Designing a minibinder for the CBM21 domain of yeast PIG2

The target is the CBM21 domain of GSY2-interacting protein PIG2 from Saccharomyces cerevisiae.

Target sequence: LNLSRGRPVFLQEITLLTGFHNMVIIGKVFVKNIYFDKKIIVRYTWDAWRTFHESECVYFSNANGILPGSNMDIFKFSIDDIHNPNDKDSNISQLEFCIQYLTWGVDRSRKEYWDNNDSANYKID

Starting binder: SKKRFLMKVEAIIQDLKTGELTYMLVFSWLSTNDLDEVYEIIKKQVRDNRGAKILEFKSEEIPQN

Predicted starting complex, target first:
């Protein structure tokens, strides 16, 4: 499966950092340069989509070191796990997320793309 | 098209200034599956982005079938 072919947005990397008192999740997302103005939003849930939260990605770098010639950038998001690791009800601690990419042209053109891992969303235990 | 590899990395990293230990779990699409190259990539990222060094490290390729 070639997940990078032709997709305007897709997950590159997820990092889980567990310290003594905290957990942080940091993600990196490949984003194709279509228009100059961009907004990349991660929607995520800890409760199987009974509720959800959003995190806005920020520009990190170009993607030339990994995807040379692709005209893509890397955007970064973080999820602070204050909402879950100290929850003592012991329900599911699975993170699920998907990625929304919005971009706008000068002629009021607007495009919207999603990376939802082929309609299954991303899941991290 | 170039082949990409899904790599799983687990590490114990130590902050160079405070000595604090952190467990790190990474899933990343990389352009290599050579485990020595993966180590060098992660080592550089840990040093540059977190100011830390690696104390324990293991990695593996996750098959894409």
């Amino acid at each position: 499966l070639n997940l990078s072919r032709g997709r305007p947005v897709f997950l590159q990397e997820i990092t889980l950092l567990t310290g003594f008192h905290n957990m942080v999740i940091i993600g990196k997302v490949f984003v194709k340069n279509i228009y100059f103005d961009k907004k990349i939003i991660v929607r995520y849930t800890w409760d199987a989509w009974r509720t959800f939260h959003e995190s806005e990605c920020v520009y990190f770098s170009n993607a030339n070191g990994i995807l040379p010639g692709s005209n893509m950038d890397i955007f970064k998001f973080s999820i602070d796990d204050i909402h879950n690791p100290n929850d003592k009800d012991s329900n599911i601690s699975q993170l699920e997320f998907c990625i929304q990419y919005l971009t706008w042209g000068v002629d009021r053109s607007r495009k919207e793309y999603w990376d939802n891992n082929d309609s299954a969303n991303y899941k991290i235990d | 098209s170039k082949k990409r590899f899904l790599m799983k990395v687990e590490a114990i990293i130590q902050d160079l200034k405070t000595g604090e230990l952190t467990y790190m779990l990474v899933f990343s699409w990389l352009s290599t599956n050579d485990l020595d190259e993966v180590y060098e990539i992660i080592k550089k990222q840990v040093r540059d982005n977190r100011g830390a060094k690696i104390l324990e490290f293991k990695s593996e390729e996750i098959p894409q079938n």

All structures and effects on binding described here are computed, and none has been tested by experiment.

What happens when the starting binder receives Tyr23Ala/Val26Gln/Arg50Phe?

Result: Predicted binding is slightly improved. On the binder's second strand, Ala23 gives up tyrosine's packing against target Thr18 but keeps the backbone hydrogen bond. Gln26 lies against target Glu13 and Thr15, as valine does, and adds a hydrogen bond to Thr15. In the helix, Phe50 retains arginine's contact with target Leu17 and also reaches Ile26, a plausible nonpolar setting for a ring. The contributions cannot be separated, and all three mutations are carried forward.

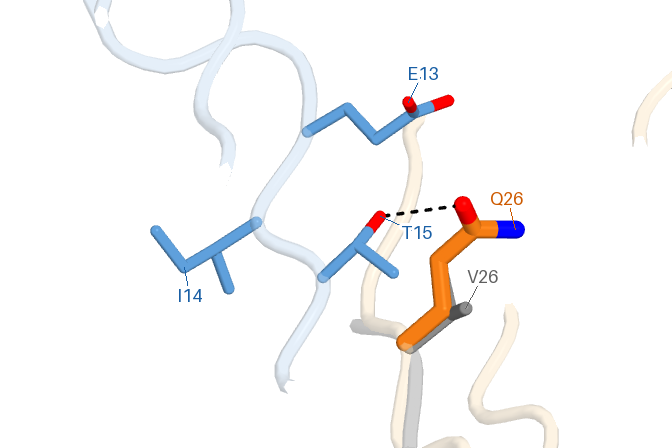
Val26Gln beside target Glu13, Ile14 and Thr15, with the old side chain gray, the new one orange and target residues blue. In every panel, a dashed line is a polar contact in that particular model; the text follows the consensus of the predictions, so the two can differ.

How does Lys2Val, in the binder's opening loop, compare with this best design so far?

Result: It underperforms badly in silico. Lys2 donates a hydrogen bond to the backbone of target Pro68, which a valine side chain cannot do. The mutant has no reliably modeled placement, however, so the cause remains uncertain. Lys2 stays.

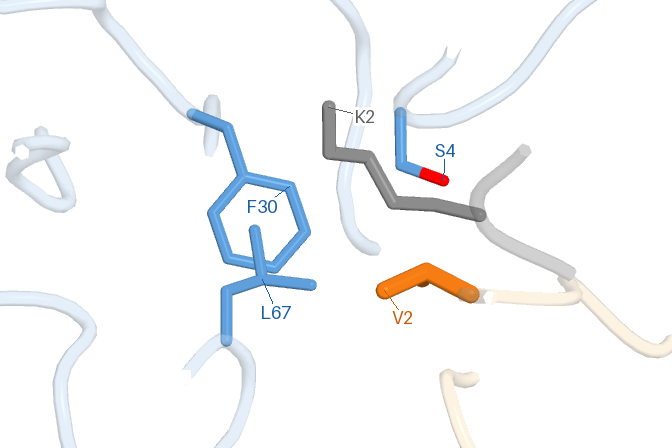
Lys2Val, with the old binder laid onto the new pose, near target Ser4, Phe30 and Leu67.

What would you expect from Gln26Thr/Phe27Ala/Ser28His, along the second strand?

Result: Predicted binding is greatly reduced, and the mutations are dropped. Beforehand, Gln26 hydrogen-bonds to target Thr15, Phe27 rests on target Ile14, and Ser28 hydrogen-bonds to target Gln12 and Glu13. Disturbing this whole stretch may be too much, but the new complex is too uncertain to show which contacts survive.

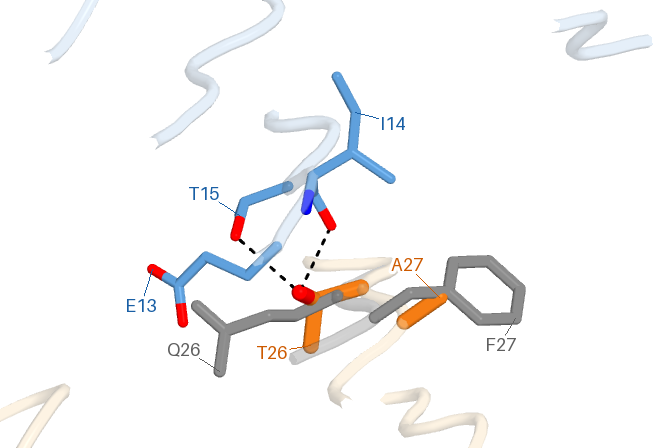
Gln26Thr and Phe27Ala with target Glu13, Ile14 and Thr15.

And from Lys2Phe/Gln26Arg/Phe27Ile?

Result: Predicted binding is essentially unchanged. Phe2 trades the bond to target Pro68 for contact with Leu1, so that bond appears dispensable. Arg26 forms a salt bridge with target Glu13 and still bonds to Thr15, while Ile27 keeps only the backbone bond to target Ile14. Among other shifts, binder Ser28 loses its bond to target Gln12. Gains and losses may cancel, and nothing is carried forward.

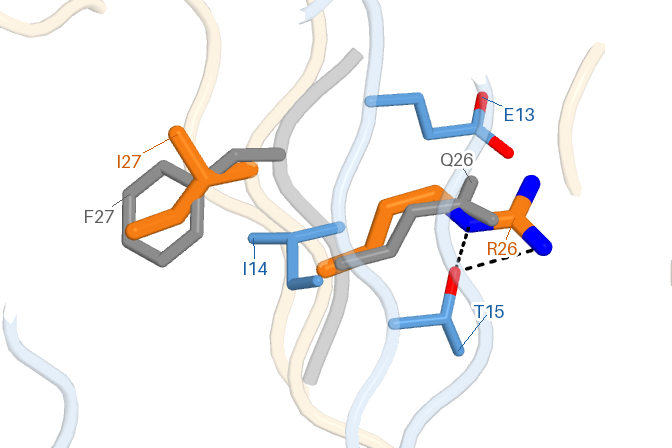
Gln26Arg and Phe27Ile with target Glu13, Ile14 and Thr15.

What does a negative charge on the second strand, Ala23Asp, do?

Result: The design performs about equally in silico. Both residues meet target Thr18 through the backbone, which probably makes the side chain unimportant. Ala23 remains.

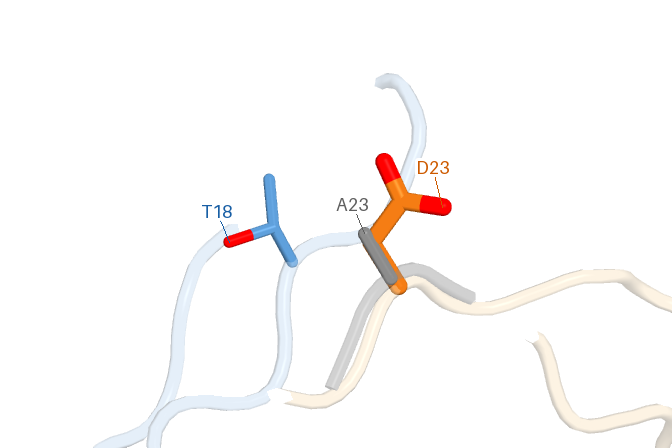
Ala23Asp beside target Thr18.

What about a negative charge in the helix, Asn49Glu?

Result: This design is predicted to bind more tightly. Asn49 has no consistent partner, whereas Glu49 forms a salt bridge with target Lys28 and leans against Phe60. Its extra length and charge likely let it engage a lysine that asparagine leaves unused. This becomes the best design so far.

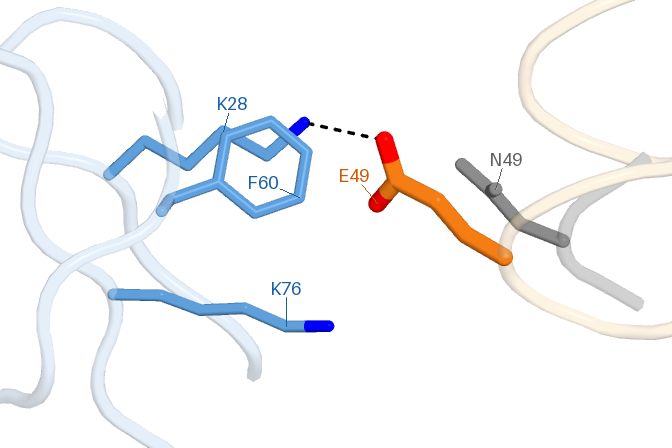
Asn49Glu with target Lys28, Phe60 and Lys76.

One helical turn away, how does Gln45Trp fare?

Result: It is expected to reduce affinity sharply. Gln45 hydrogen-bonds to target Glu13. Tryptophan instead lies against target Thr15, and binder Gln26 also loses its contact with Glu13. The bulky ring seems to disrupt a polar cluster, so Gln45 is retained.

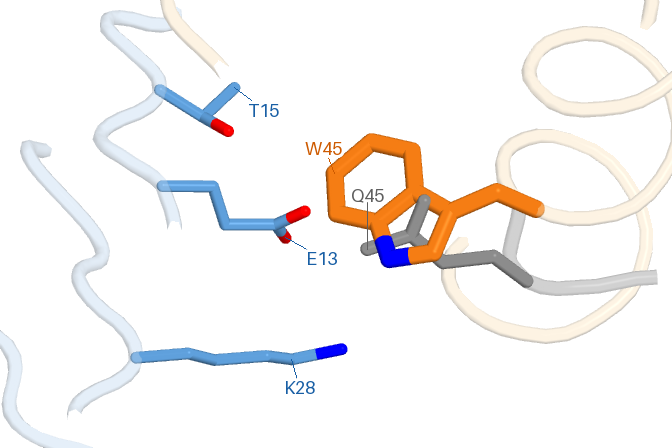
Gln45Trp with target Glu13, Thr15 and Lys28.

What follows from Ser31Met, in the loop after the second strand?

Result: Predicted affinity stays about level. Serine only grazes target Gly65 and Ile66. Methionine settles against Ile66, but binder Arg4 loses its contact there, so one may simply replace the other. Ser31 stays.

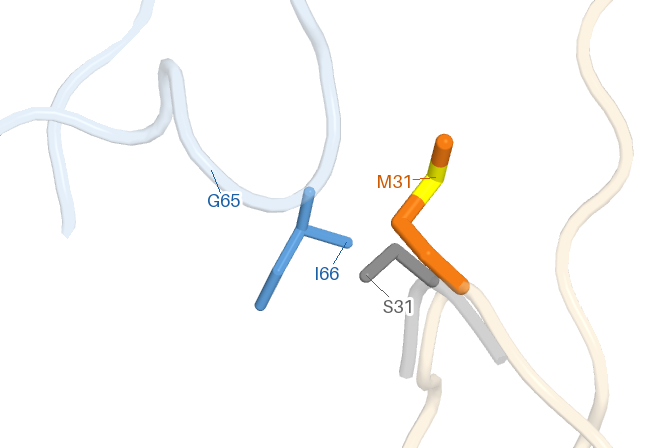
Ser31Met beside target Gly65 and Ile66.

Suppose the first strand receives Arg4Leu. What then?

Result: Predicted binding is improved. Arginine touches target Leu3, Ile66 and Leu67, while leucine touches only Leu67, so added contact cannot be the explanation. These neighbors are all nonpolar, and the benefit may come from no longer holding a charge among them. Leu4 joins the best design so far.

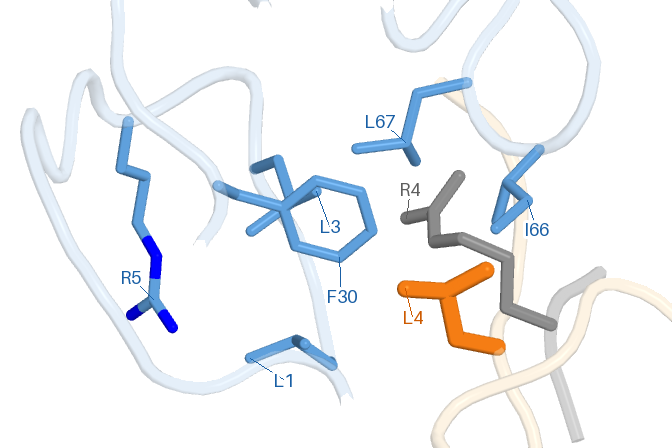
Arg4Leu among target Leu1, Leu3, Arg5, Phe30, Ile66 and Leu67.

How does the second strand respond to Ala23Val?

Result: Little change in affinity is expected. Valine generally suits strands, but it makes just the same backbone bond to target Thr18 as alanine and aspartate do. Ala23 is kept.

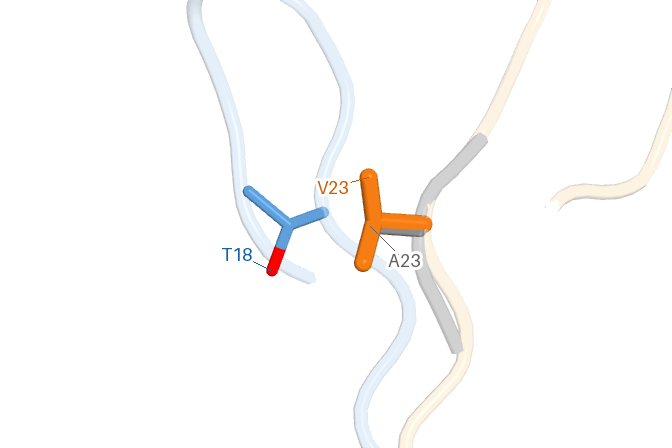
Ala23Val beside target Thr18.

Farther along that strand, what is the effect of Ser28Trp?

Result: The design is predicted to bind far more weakly. Tryptophan still touches target Glu13 but loses serine's hydrogen bonds to Gln12 and Glu13. Binder Trp29 also loses a bond to target Gln12, and binder Gln26 its packing on target Glu13. The site probably needs something small and polar, which would also fit the earlier design containing His28. Ser28 remains.

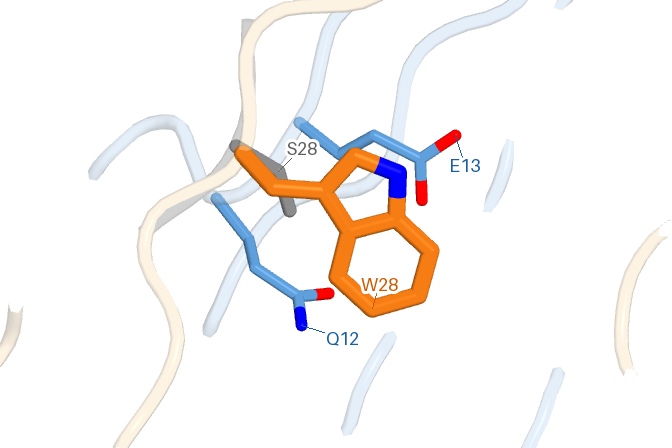
Ser28Trp with target Gln12 and Glu13.

Where does Lys3Met, on the first strand, leave us?

Result: Predicted binding is about the same. Neither residue engages the target consistently, and a new contact between binder Leu4 and target Ile66 brings no evident benefit. The mutation is left out.

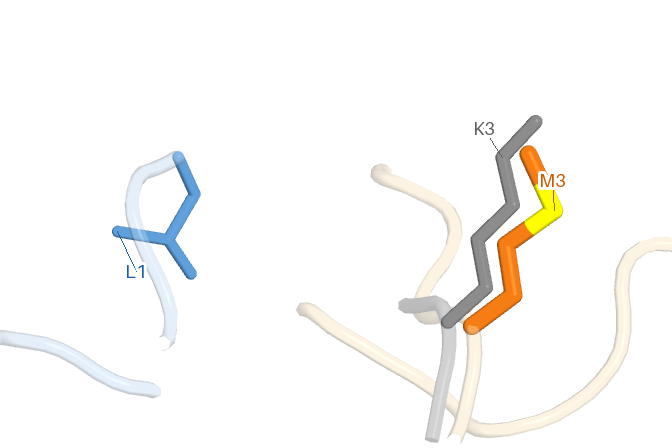
Lys3Met with target Leu1.

How would you rank Leu25Tyr/Gln26Asn/Phe50Leu, spanning the second strand and the helix?

Result: It slightly underperforms the best design so far in silico. Tyr25 preserves both backbone bonding and packing with target Leu16. The shorter Asn26 still bonds to target Thr15 but no longer nestles against it or Glu13, and Leu50 reaches target Leu17 but not Ile26. Thinner packing may outweigh gains elsewhere, including a salt bridge from binder Glu49 to target Lys76. No single mutation can be blamed, and none is kept.

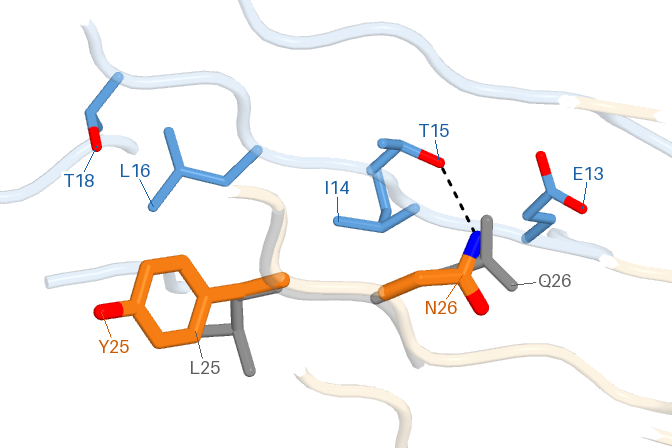
Leu25Tyr and Gln26Asn with target Glu13, Ile14, Thr15, Leu16 and Thr18.

What comes of exchanging rings on the second strand with Trp29Phe?

Result: Expected affinity hardly moves. Phenylalanine keeps the backbone bonds to target Gln12, packs against it and Leu1 as before, and adds Leu3. Elsewhere, binder Leu4 parts from target Leu67, and binder Phe50 from target Ile26. Either ring appears to serve, and Trp29 stays.

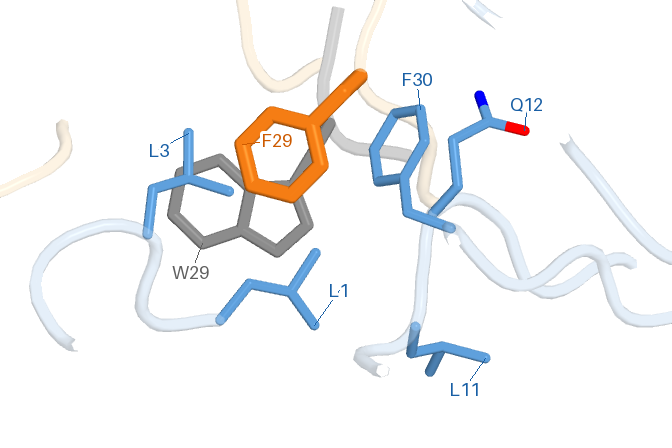
Trp29Phe among target Leu1, Leu3, Leu11, Gln12 and Phe30.

What if Leu4Ile moves the branch point of a first-strand side chain?

Result: The two designs are roughly tied in silico. Isoleucine contacts target Ile66 as well as Leu67, suggesting again that nonpolar character matters more here than the extent of contact. Leu4 is retained.

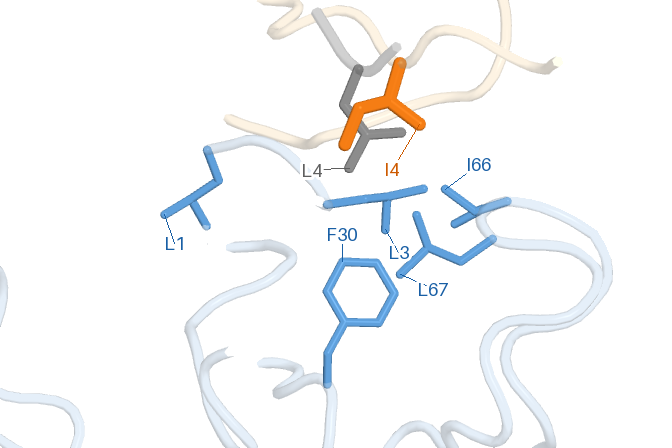
Leu4Ile among target Leu1, Leu3, Phe30, Ile66 and Leu67.

What does shortening a second-strand side chain with Leu25Val do?

Result: Predicted binding is effectively unchanged. Valine keeps the backbone bond to target Leu16 but loses the packing, and binder Phe27 loses its packing on target Ile14. The backbone pairing may be what counts, or new contacts from binder Lys2 and Leu4 may compensate. Leu25 stays.

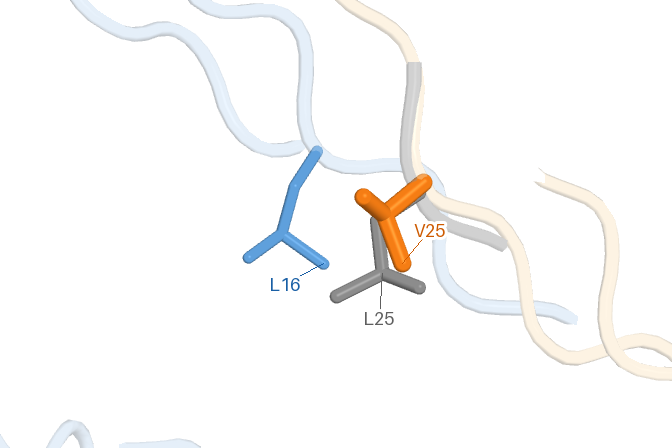
Leu25Val beside target Leu16.

The best design overall carries Arg4Leu/Tyr23Ala/Val26Gln/Asn49Glu/Arg50Phe. It far outperforms the starting binder in silico, and its interface is modeled with confidence.

Final sequence: SKKLFLMKVEAIIQDLKTGELTAMLQFSWLSTNDLDEVYEIIKKQVRDEFGAKILEFKSEEIPQN

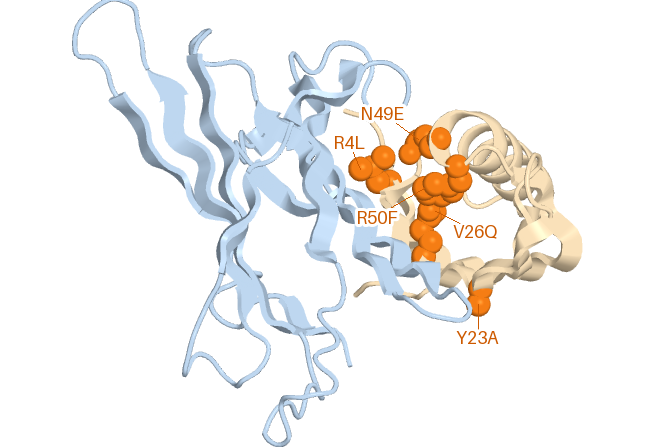
The whole final complex, with the target pale blue, the binder pale orange and side chains that differ from the start as orange spheres.

So what does this target want from a binder? The predictions favor a strand that pairs with its own, joining the backbone of binder positions 23, 25, 27 and 29 to target Thr18, Leu16, Ile14 and Gln12. Side chains there have some latitude: alanine, aspartate or valine at 23, leucine or valine at 25, and tryptophan or phenylalanine at 29.

Around target Gln12, Glu13 and Thr15, they favor hydrogen-bonding partners: a small serine at binder position 28, glutamine at 45 and, less certainly, glutamine at 26. Glutamate at 49 suits target Lys28, and leucine or isoleucine at 4 suits the nonpolar patch around target Leu67. Binder Phe50 covers target Leu17 and Ile26, though its contribution is never isolated.

The clearest thing to avoid is a bulky ring at binder position 28 or 45. Valine at 2 and the combination Gln26Thr/Phe27Ala/Ser28His are also predicted to be very costly, for reasons the models leave open.